# Mutating a nanobody against a Streptomyces SsgA family protein

The target is a sporulation and cell division regulator of the SsgA family from Streptomyces, possibly just one domain of it.

Target sequence: MTVHVETVLNVPLDDGRLMPTRMGIAAELTPTPGLVVFPKLIDLFDYDDTIWHVTHVATGRMLPIDFPTDAHASAYAAAVGDLADWTSPTPTIDVPALIARADVHDGTVHQRVLDALTRKEN

Starting nanobody: QVQLVESGGGLVQPRGSLRLSCAASGFTISDFTMSWYRQAPGKEREMVSTIEADGNEINYSDSVKGRFTISRDNAKNTVYLHMNSLKPEDTAVYYCNAKRKKLSPWGQGTQVTVSS

Predicted structure:
Amino acid sequence: MTVHVETVLNVPLDDGRLMPTRMGIAAELTPTPGLVVFPKLIDLFDYDDTIWHVTHVATGRMLPIDFPTDAHASAYAAAVGDLADWTSPTPTIDVPALIARADVHDGTVHQRVLDALTRKEN
Amino acid sequence: QVQLVESGGGLVQPRGSLRLSCAASGFTISDFTMSWYRQAPGKEREMVSTIEADGNEINYSDSVKGRFTISRDNAKNTVYLHMNSLKPEDTAVYYCNAKRKKLSPWGQGTQVTVSS
Repeated sequence: MTVHVETVLNVPLDDGRLMPTRMGIAAELTPTPGLVVFPKLIDLFDYDDTIWHVTHVATGRMLPIDFPTDAHASAYAAAVGDLADWTSPTPTIDVPALIARADVHDGTVHQRVLDALTRKEN
Repeated sequence: QVQLVESGGGLVQPRGSLRLSCAASGFTISDFTMSWYRQAPGKEREMVSTIEADGNEINYSDSVKGRFTISRDNAKNTVYLHMNSLKPEDTAVYYCNAKRKKLSPWGQGTQVTVSS
């Protein structure tokens, strides 16, 4: 089910910075209040619909996991509904639990999150 | 940087007129449906007017028909809202919106206050 939501998306710039931008988006509703599904944002006017994300509406931030379809992303959003109050702009998030549930739903965790968890090898 | 900047708002007497402008930067408005919306305190944002990318279709809400005129100037990358016969009910923040596909960036708004 497609819904229109307004949020502040972090739009990638060419130099690698993220620019917060007030944006209306046509997104897919999920069973978890506060989470919607949207394709990977490329810039303010384009997206890559071969990669799907779960977006936290209150902050506009995506969970750092790539899904191959909107259905996979939506199933993941349902599966993590109990990990936080996703309607809050400041949810307390168990990152290891989010990552653990991504594998079951064919989610590919972004490398920066994996690097942060295992940051240094001496 | 992509930006929509509204200007021209202010305080005006009933039956007065204002012209709002929405200047776009970082993209060319020619491919976009451009719209004006407004939001009064305690109310939901409502559509005021839209103008399609090719300029062939213009729509107005019933509350502003005959009083407001939307136009676009693609050479100046700007959309206008000419507001005539203003009423206290027109008091709101007026927002510019550009829409194409699943994305619709918003401006920050300009305040219009019609004195009672």

All structures and binding outcomes here come from computation, not measurement. Residues are numbered sequentially along each chain, without an antibody numbering scheme.

The nanobody lays CDR3 and the following framework along a target strand, with backbone hydrogen bonds from its Lys102, Ser104 and Trp106 to target Ala26, Gly24 and Arg22, respectively. Binder Leu103 sits among target Met23, Phe38, Leu41, Phe45, Asp46 and Tyr47. Phe45, on a target loop, also meets the binder's Phe27, Phe32 and Pro105, while framework Arg45 of the binder forms a salt bridge with target Glu6.

Each design is made from the best one so far, called the reference, and compared with it. The starting nanobody is the first reference.

## 1. L103M

L103M is predicted to be harmless, and the reference stays. In this CDR3 position, methionine keeps most of leucine's neighbours, trades target Asp46 for Ile25 and Leu44, and adds a backbone hydrogen bond to target Tyr47. One flexible hydrophobic chain apparently serves about as well as the other.

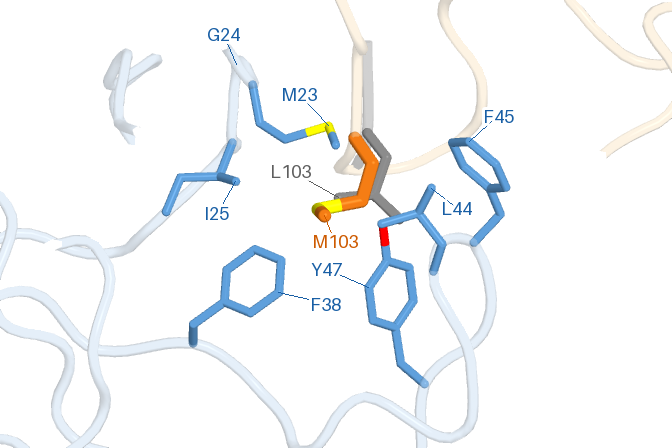
L103M beside target Met23, Ile25, Leu44 and Tyr47, with the old side chain gray, the new one orange and target residues blue. The close-ups each come from a single predicted structure, whose polar contacts are dashed; the discussion ignores those that don't recur across predictions.

## 2. L103Y

With L103Y, predicted affinity falls. The complex no longer settles into a reliable arrangement, so there are no new contacts to read. A rigid ring tipped with a hydroxyl may suit leucine's largely hydrophobic pocket poorly.

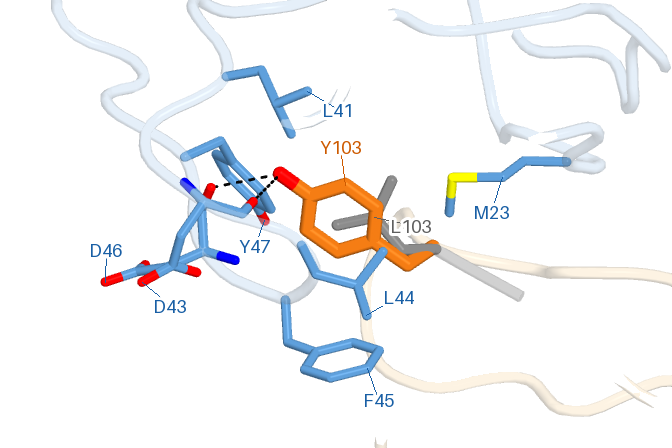
L103Y with target Met23, Leu41, Phe45 and Tyr47.

## 3. L103F

L103F leaves computed binding about level and is not kept. Phenylalanine retains all of leucine's partners and reaches target Leu9. Elsewhere, a hydrogen bond from binder Ser104 to target Gly24 disappears, as does the like-charge approach of binder Arg45 to target Arg22. Since a ring fits here, tyrosine's trouble probably comes from its hydroxyl.

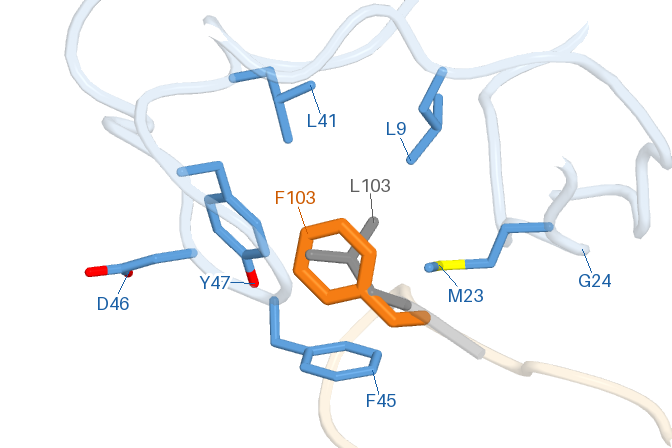
L103F with target Leu9, Met23, Leu41 and Phe45.

## 4. L103T

L103T brings a predicted loss. No dependable binding mode emerges. Threonine is short, polar and branched close to the backbone, so it plausibly cannot fill the space leucine occupies between target Phe38, Leu41 and Phe45.

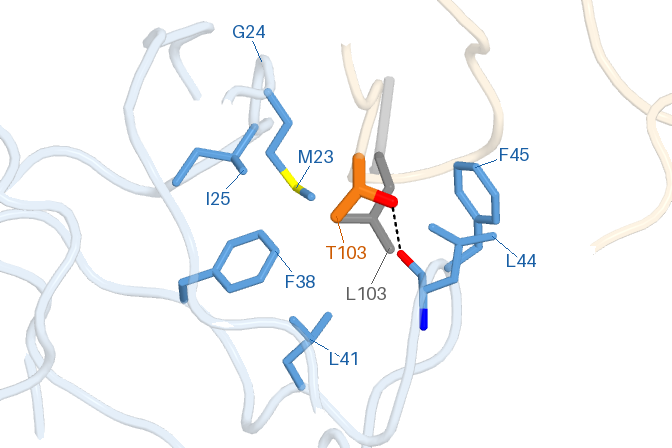
L103T with target Met23, Phe38, Leu41 and Phe45.

## 5. S104V

The modelled interface deteriorates with S104V. In the reference, this CDR3 serine pairs backbone to backbone with target Gly24 and makes a further hydrogen bond to that residue's main chain. The mutant's placement is uncertain, but valine lacks the hydroxyl and adds bulk, either of which could disturb the pairing.

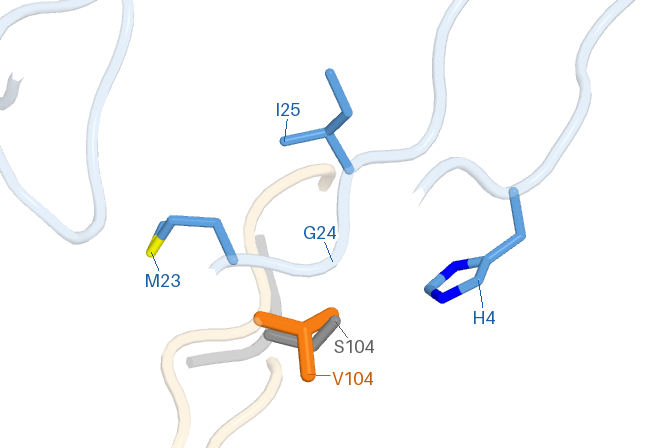
S104V with target His4, Met23, Gly24 and Ile25.

## 6. E52K+L103M

E52K+L103M makes no appreciable difference to predicted affinity, and neither mutation is kept. Position 52, in CDR2, has no lasting contact with the target in either charge. Binder Met103 lies against target Met23, Ile25, Phe38 and Phe45, giving up leucine's contacts with Leu41, Asp46 and Tyr47 at no evident cost.

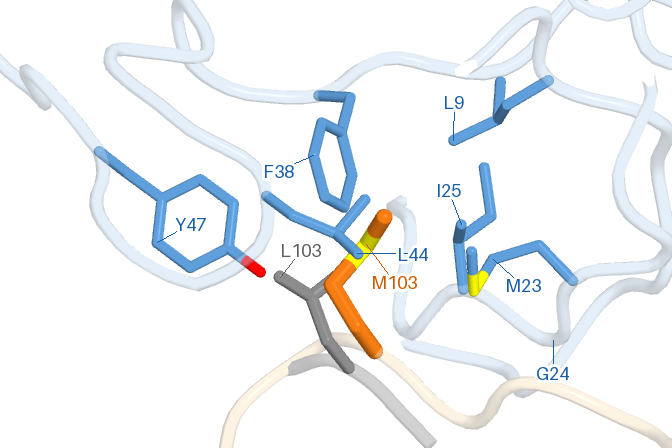
L103M in the double mutant, with target Met23, Ile25, Phe38 and Tyr47.

## 7. P105W

Computed binding holds steady with P105W, so proline stays. Tryptophan keeps this CDR3 position's contacts with target Met23 and Phe45 and adds Leu44. Binder Arg100 gains a hydrogen bond to the backbone of target Phe45, and binder Arg45 no longer crowds target Arg22. There seems to be room for a large ring, but no reward.

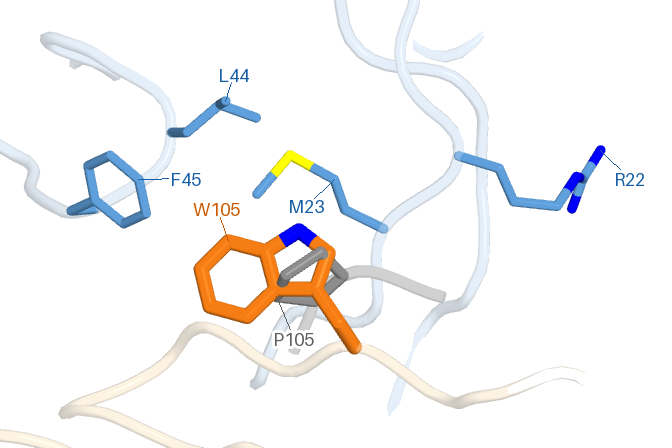
P105W with target Arg22, Met23, Leu44 and Phe45.

## 8. L103Y+P105V

L103Y+P105V is predicted to be harmful. Both mutations replace CDR3 residues that touch target Met23 and Phe45, and the nanobody cannot be placed with confidence. Tyrosine alone has the same effect, so we learn little about valine except that it offers no rescue.

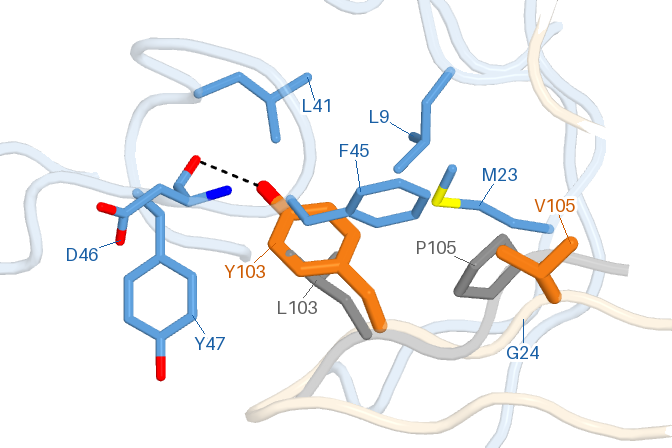
L103Y+P105V with target Met23, Leu41, Phe45 and Tyr47.

## 9. F32H+K102R

F32H+K102R produces a large predicted gain and becomes the reference. In CDR1, histidine touches target Phe45 as phenylalanine did. In CDR3, arginine preserves lysine's backbone pairing with target Ala26 and its contacts with Phe38, Pro39 and Tyr47. It adds a salt bridge to target Glu28, another hydrogen bond to the Ala26 backbone and a contact with Trp52.

The long reach and flat, charged guanidinium of arginine suit a site with both acidic and aromatic residues. That makes it the likelier contributor, though neither mutation is tested alone.

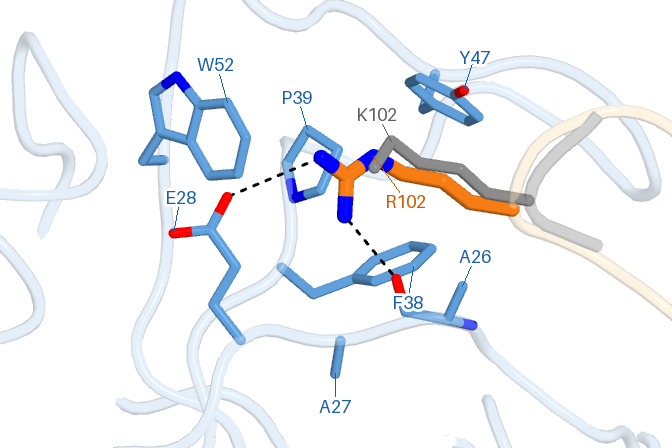
K102R with target Ala26, Glu28, Phe38, Tyr47 and Trp52.

## 10. L103M

On the new reference, L103M is again predicted to be harmless and is not kept. Methionine picks up target Met23 and Leu44 while releasing Phe38, Asp46 and Tyr47. Binder Lys101 gains a salt bridge to target Asp46, binder Arg100 meets target Phe45 as Ala98 leaves it, and binder Gly107 hydrogen-bonds to target Arg22. The exchanges appear to balance.

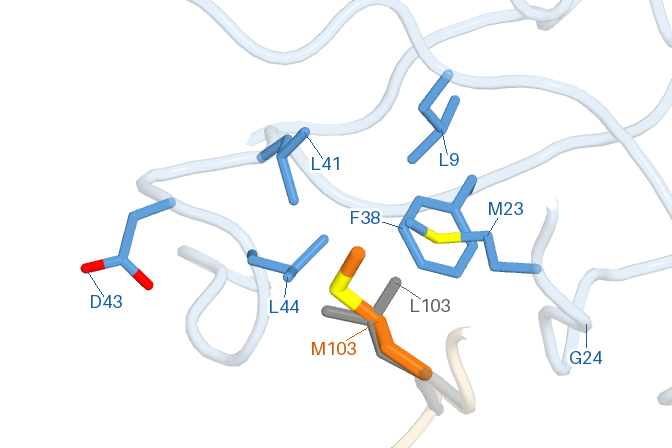
L103M with target Met23, Phe38, Leu41 and Leu44.

## 11. I29K

Predicted affinity rises with I29K, which is carried forward. Neither side chain at this CDR1 position touches the target consistently, so direct contacts do not explain the result. Elsewhere, binder Arg100 settles against target Phe45 and hydrogen-bonds to its backbone, binder His32 leaves that ring, and binder Ser104 sits closer against target Gly24. Lysine may act through loop shape or longer-range attraction to the acidic target.

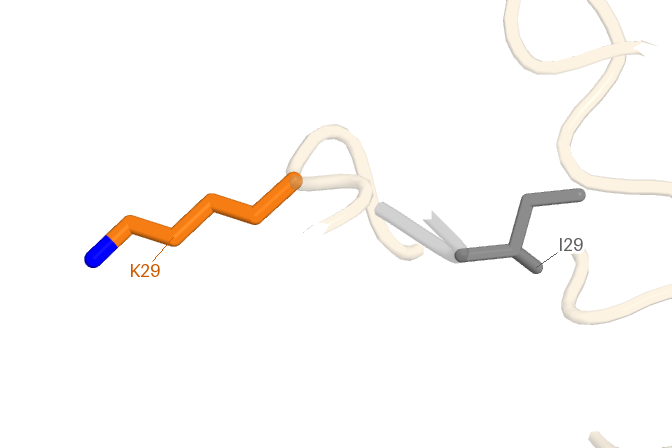
I29K with the old binder laid onto the new pose and no target residue near enough to draw.

## 12. K101R+L103I

Computed binding goes down with K101R+L103I. Binder Arg101 reproduces lysine's salt bridge to target Asp46 and its contact with Tyr47, while binder Ile103 loses target Phe38. Isoleucine's branching near the backbone may fit poorly, but the two CDR3 mutations are not separated, and methionine lets go of Phe38 without penalty in design 10.

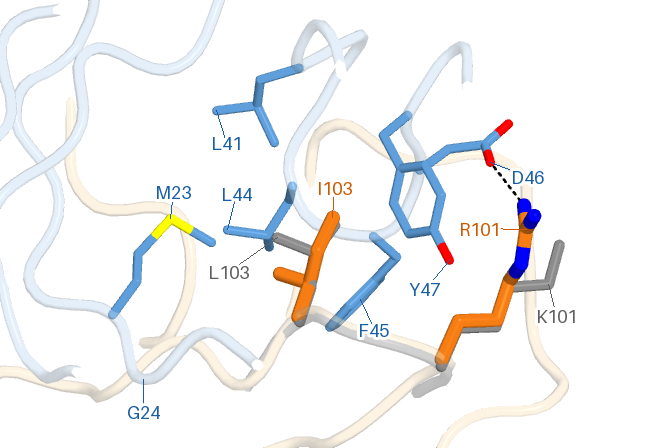
K101R+L103I with target Leu41, Phe45, Asp46 and Tyr47.

## 13. D31I

The modelled interface improves with D31I, and this design becomes the reference. The CDR1 aspartate has no stable partner, whereas isoleucine rests against target Phe45. Covering that ring, and removing a negative charge from a binder facing an acidic loop, could both help. The gain comes despite losing the salt bridge from binder Arg45 to target Glu6 and the packing of binder Leu103 and Ser104 against target Met23 and Gly24.

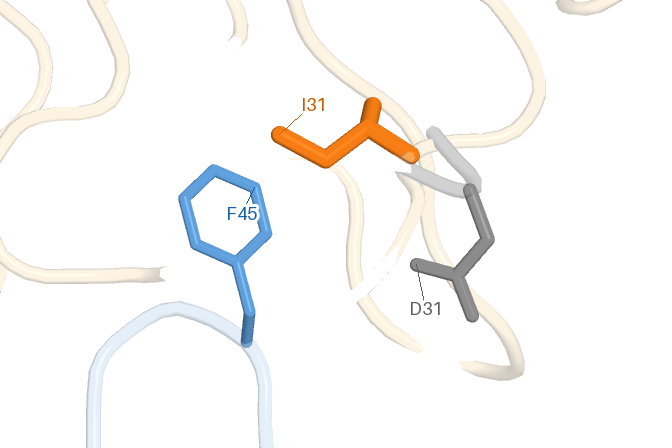
D31I with target Phe45.

## 14. K29R

K29R leaves predicted affinity essentially unchanged, so lysine stays. In the current reference, binder Lys29 now forms a salt bridge with target Asp46, which arginine only grazes. Positive charge in this area may matter more than a precise ion pair.

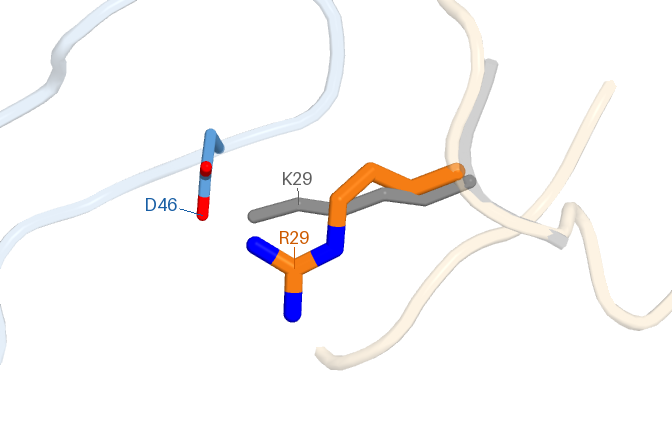
K29R with target Asp46.

## 15. R100L+P105L

R100L+P105L causes a large predicted loss. Binder Leu100 touches target Leu44 and Phe45 but cannot supply arginine's salt bridge to Asp46 or its hydrogen bond to the Phe45 backbone. Binder Leu105 keeps only target Met23, losing Leu44 and Phe45.

The nanobody shifts: its Val2 and Ala24 leave target Phe45, while its Lys29 and Leu103 find new contacts around the site. Losing the arginine's polar anchoring is a plausible cause, but the proline mutation may share the blame.

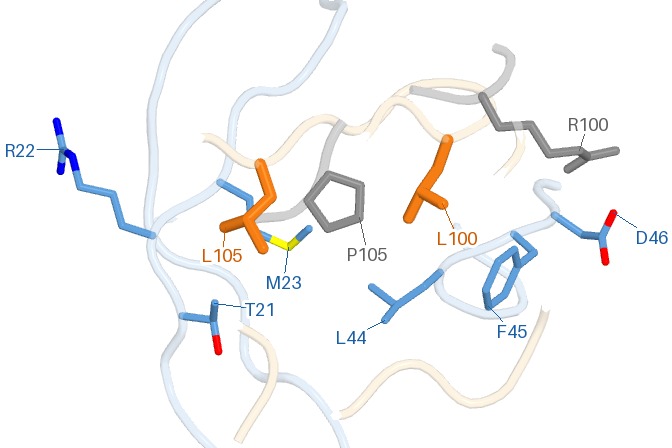
R100L+P105L with target Met23, Leu44, Phe45 and Asp46.

## 16. L103F

This time, L103F sends computed binding sharply down. The ring gains target Met23 and Ile25 and loses Asp46. Binder Val2 parts from target Asp43, binder Ala24 parts from target Phe45, and binder Arg100 loses its hydrogen bond to the Phe45 backbone. The same mutation is neutral in design 3, which suggests that the closer grip on this target loop now leaves less room for a rigid ring.

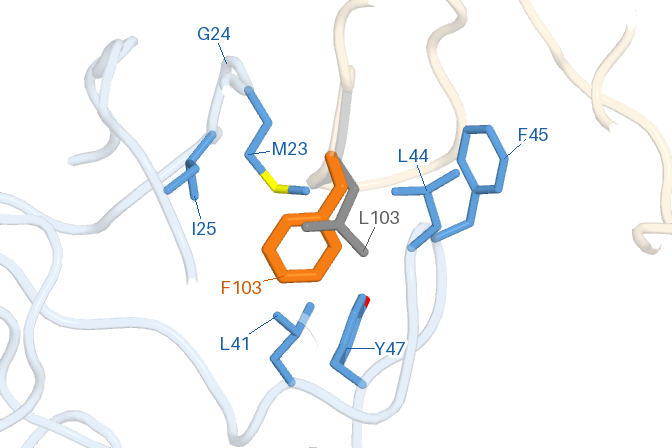
L103F with target Met23, Ile25, Leu41 and Phe45.

## 17. L103N+P105L

With L103N+P105L, the modelled interface deteriorates badly. No trustworthy pose remains to inspect. Asparagine would put a polar amide in leucine's hydrophobic pocket, and replacing proline frees the CDR3 backbone beside target Leu44 and Phe45. Either could contribute, and P105L is also part of the large loss in design 15.

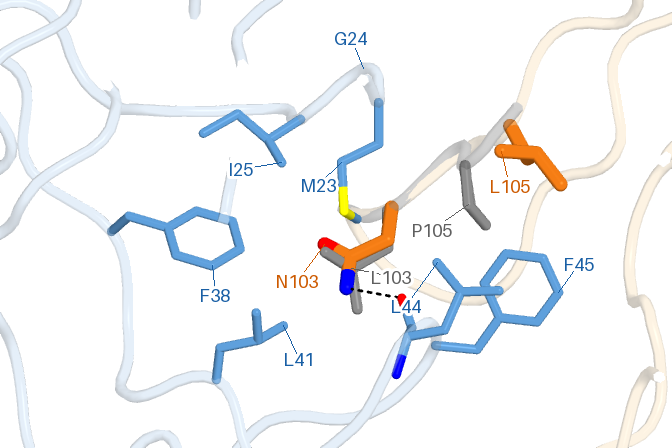
L103N+P105L with target Met23, Phe38, Leu41 and Phe45.

## 18. K29V

Predicted affinity falls steeply with K29V. Valine loses lysine's salt bridge to target Asp46 and finds no regular partner. Binder Ala24 and Ile31 leave target Phe45, and Arg100 loses its hydrogen bond there; renewed contacts from binder His32 to Phe45 and binder Arg45 to target Glu6 do not compensate. With isoleucine also trailing lysine, and arginine matching it, position 29 appears to favor a long, positive side chain.

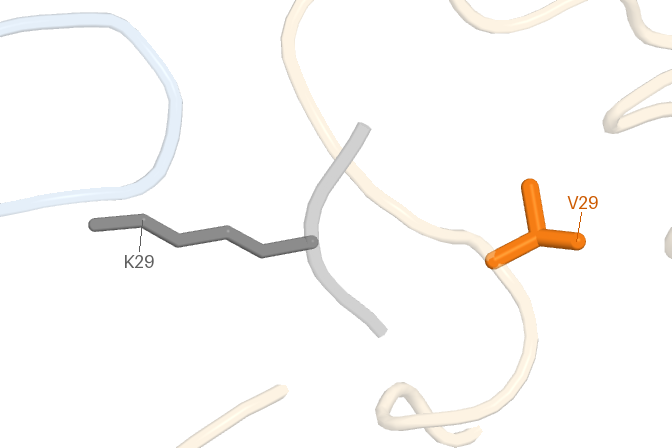
K29V with the old binder laid onto the new pose and no target residue close enough to show.

## 19. G55S

G55S gives neither a predicted gain nor a loss, and glycine stays. Neither residue engages the target steadily from this CDR2 position, so a small change here probably goes unfelt.

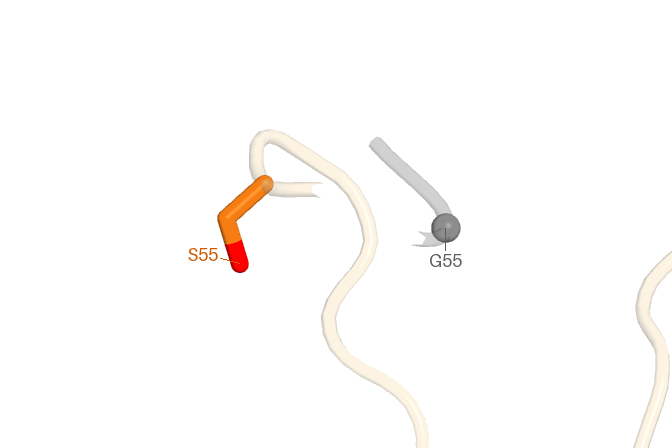
G55S with the old binder laid onto the new pose and no target residue within drawing range.

## The best design and what the target wants

The best is design 13, carrying I29K+D31I+F32H+K102R. Its predicted binding is far better than that of the start, and its interface is modelled with confidence.

Final nanobody: QVQLVESGGGLVQPRGSLRLSCAASGFTKSIHTMSWYRQAPGKEREMVSTIEADGNEINYSDSVKGRFTISRDNAKNTVYLHMNSLKPEDTAVYYCNAKRKRLSPWGQGTQVTVSS

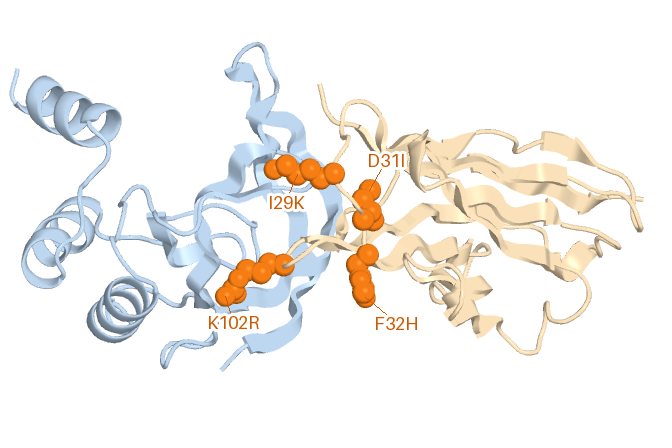
The final complex, with the target pale blue, the binder pale orange and side chains that differ from the start as orange spheres.

The predictions favor a binder that pairs its backbone with the target strand at Arg22, Gly24 and Ala26, here through binder Trp106, Ser104 and Arg102. Serine is preferred to valine at 104. Arginine at 102 also reaches target Glu28 and Trp52, though its predicted benefit is seen only together with His32.

They also favor enclosing target Phe45, here with binder Val2, Ala24, Phe27, Ile31, Ala98, Arg100, Leu103 and Pro105. Position 31 does better with isoleucine than aspartate. Position 103 wants a medium-sized hydrophobic chain: leucine, or methionine on the backgrounds tested. Beside this patch, target Asp46 calls for positive charge, supplied by lysine or arginine at binder position 29 and arginine at 100.

The predictions argue against polar side chains at 103, against phenylalanine there once the target loop is closely held, and against aliphatic residues at 29. Leucine at 100 or 105 and isoleucine at 103 are suspect, though each appears only in double mutants. The CDR2 mutations tried offer no predicted benefit, and extra contacts in the pocket are no gain in themselves, particularly when the hold on target Phe45 and Asp46 loosens.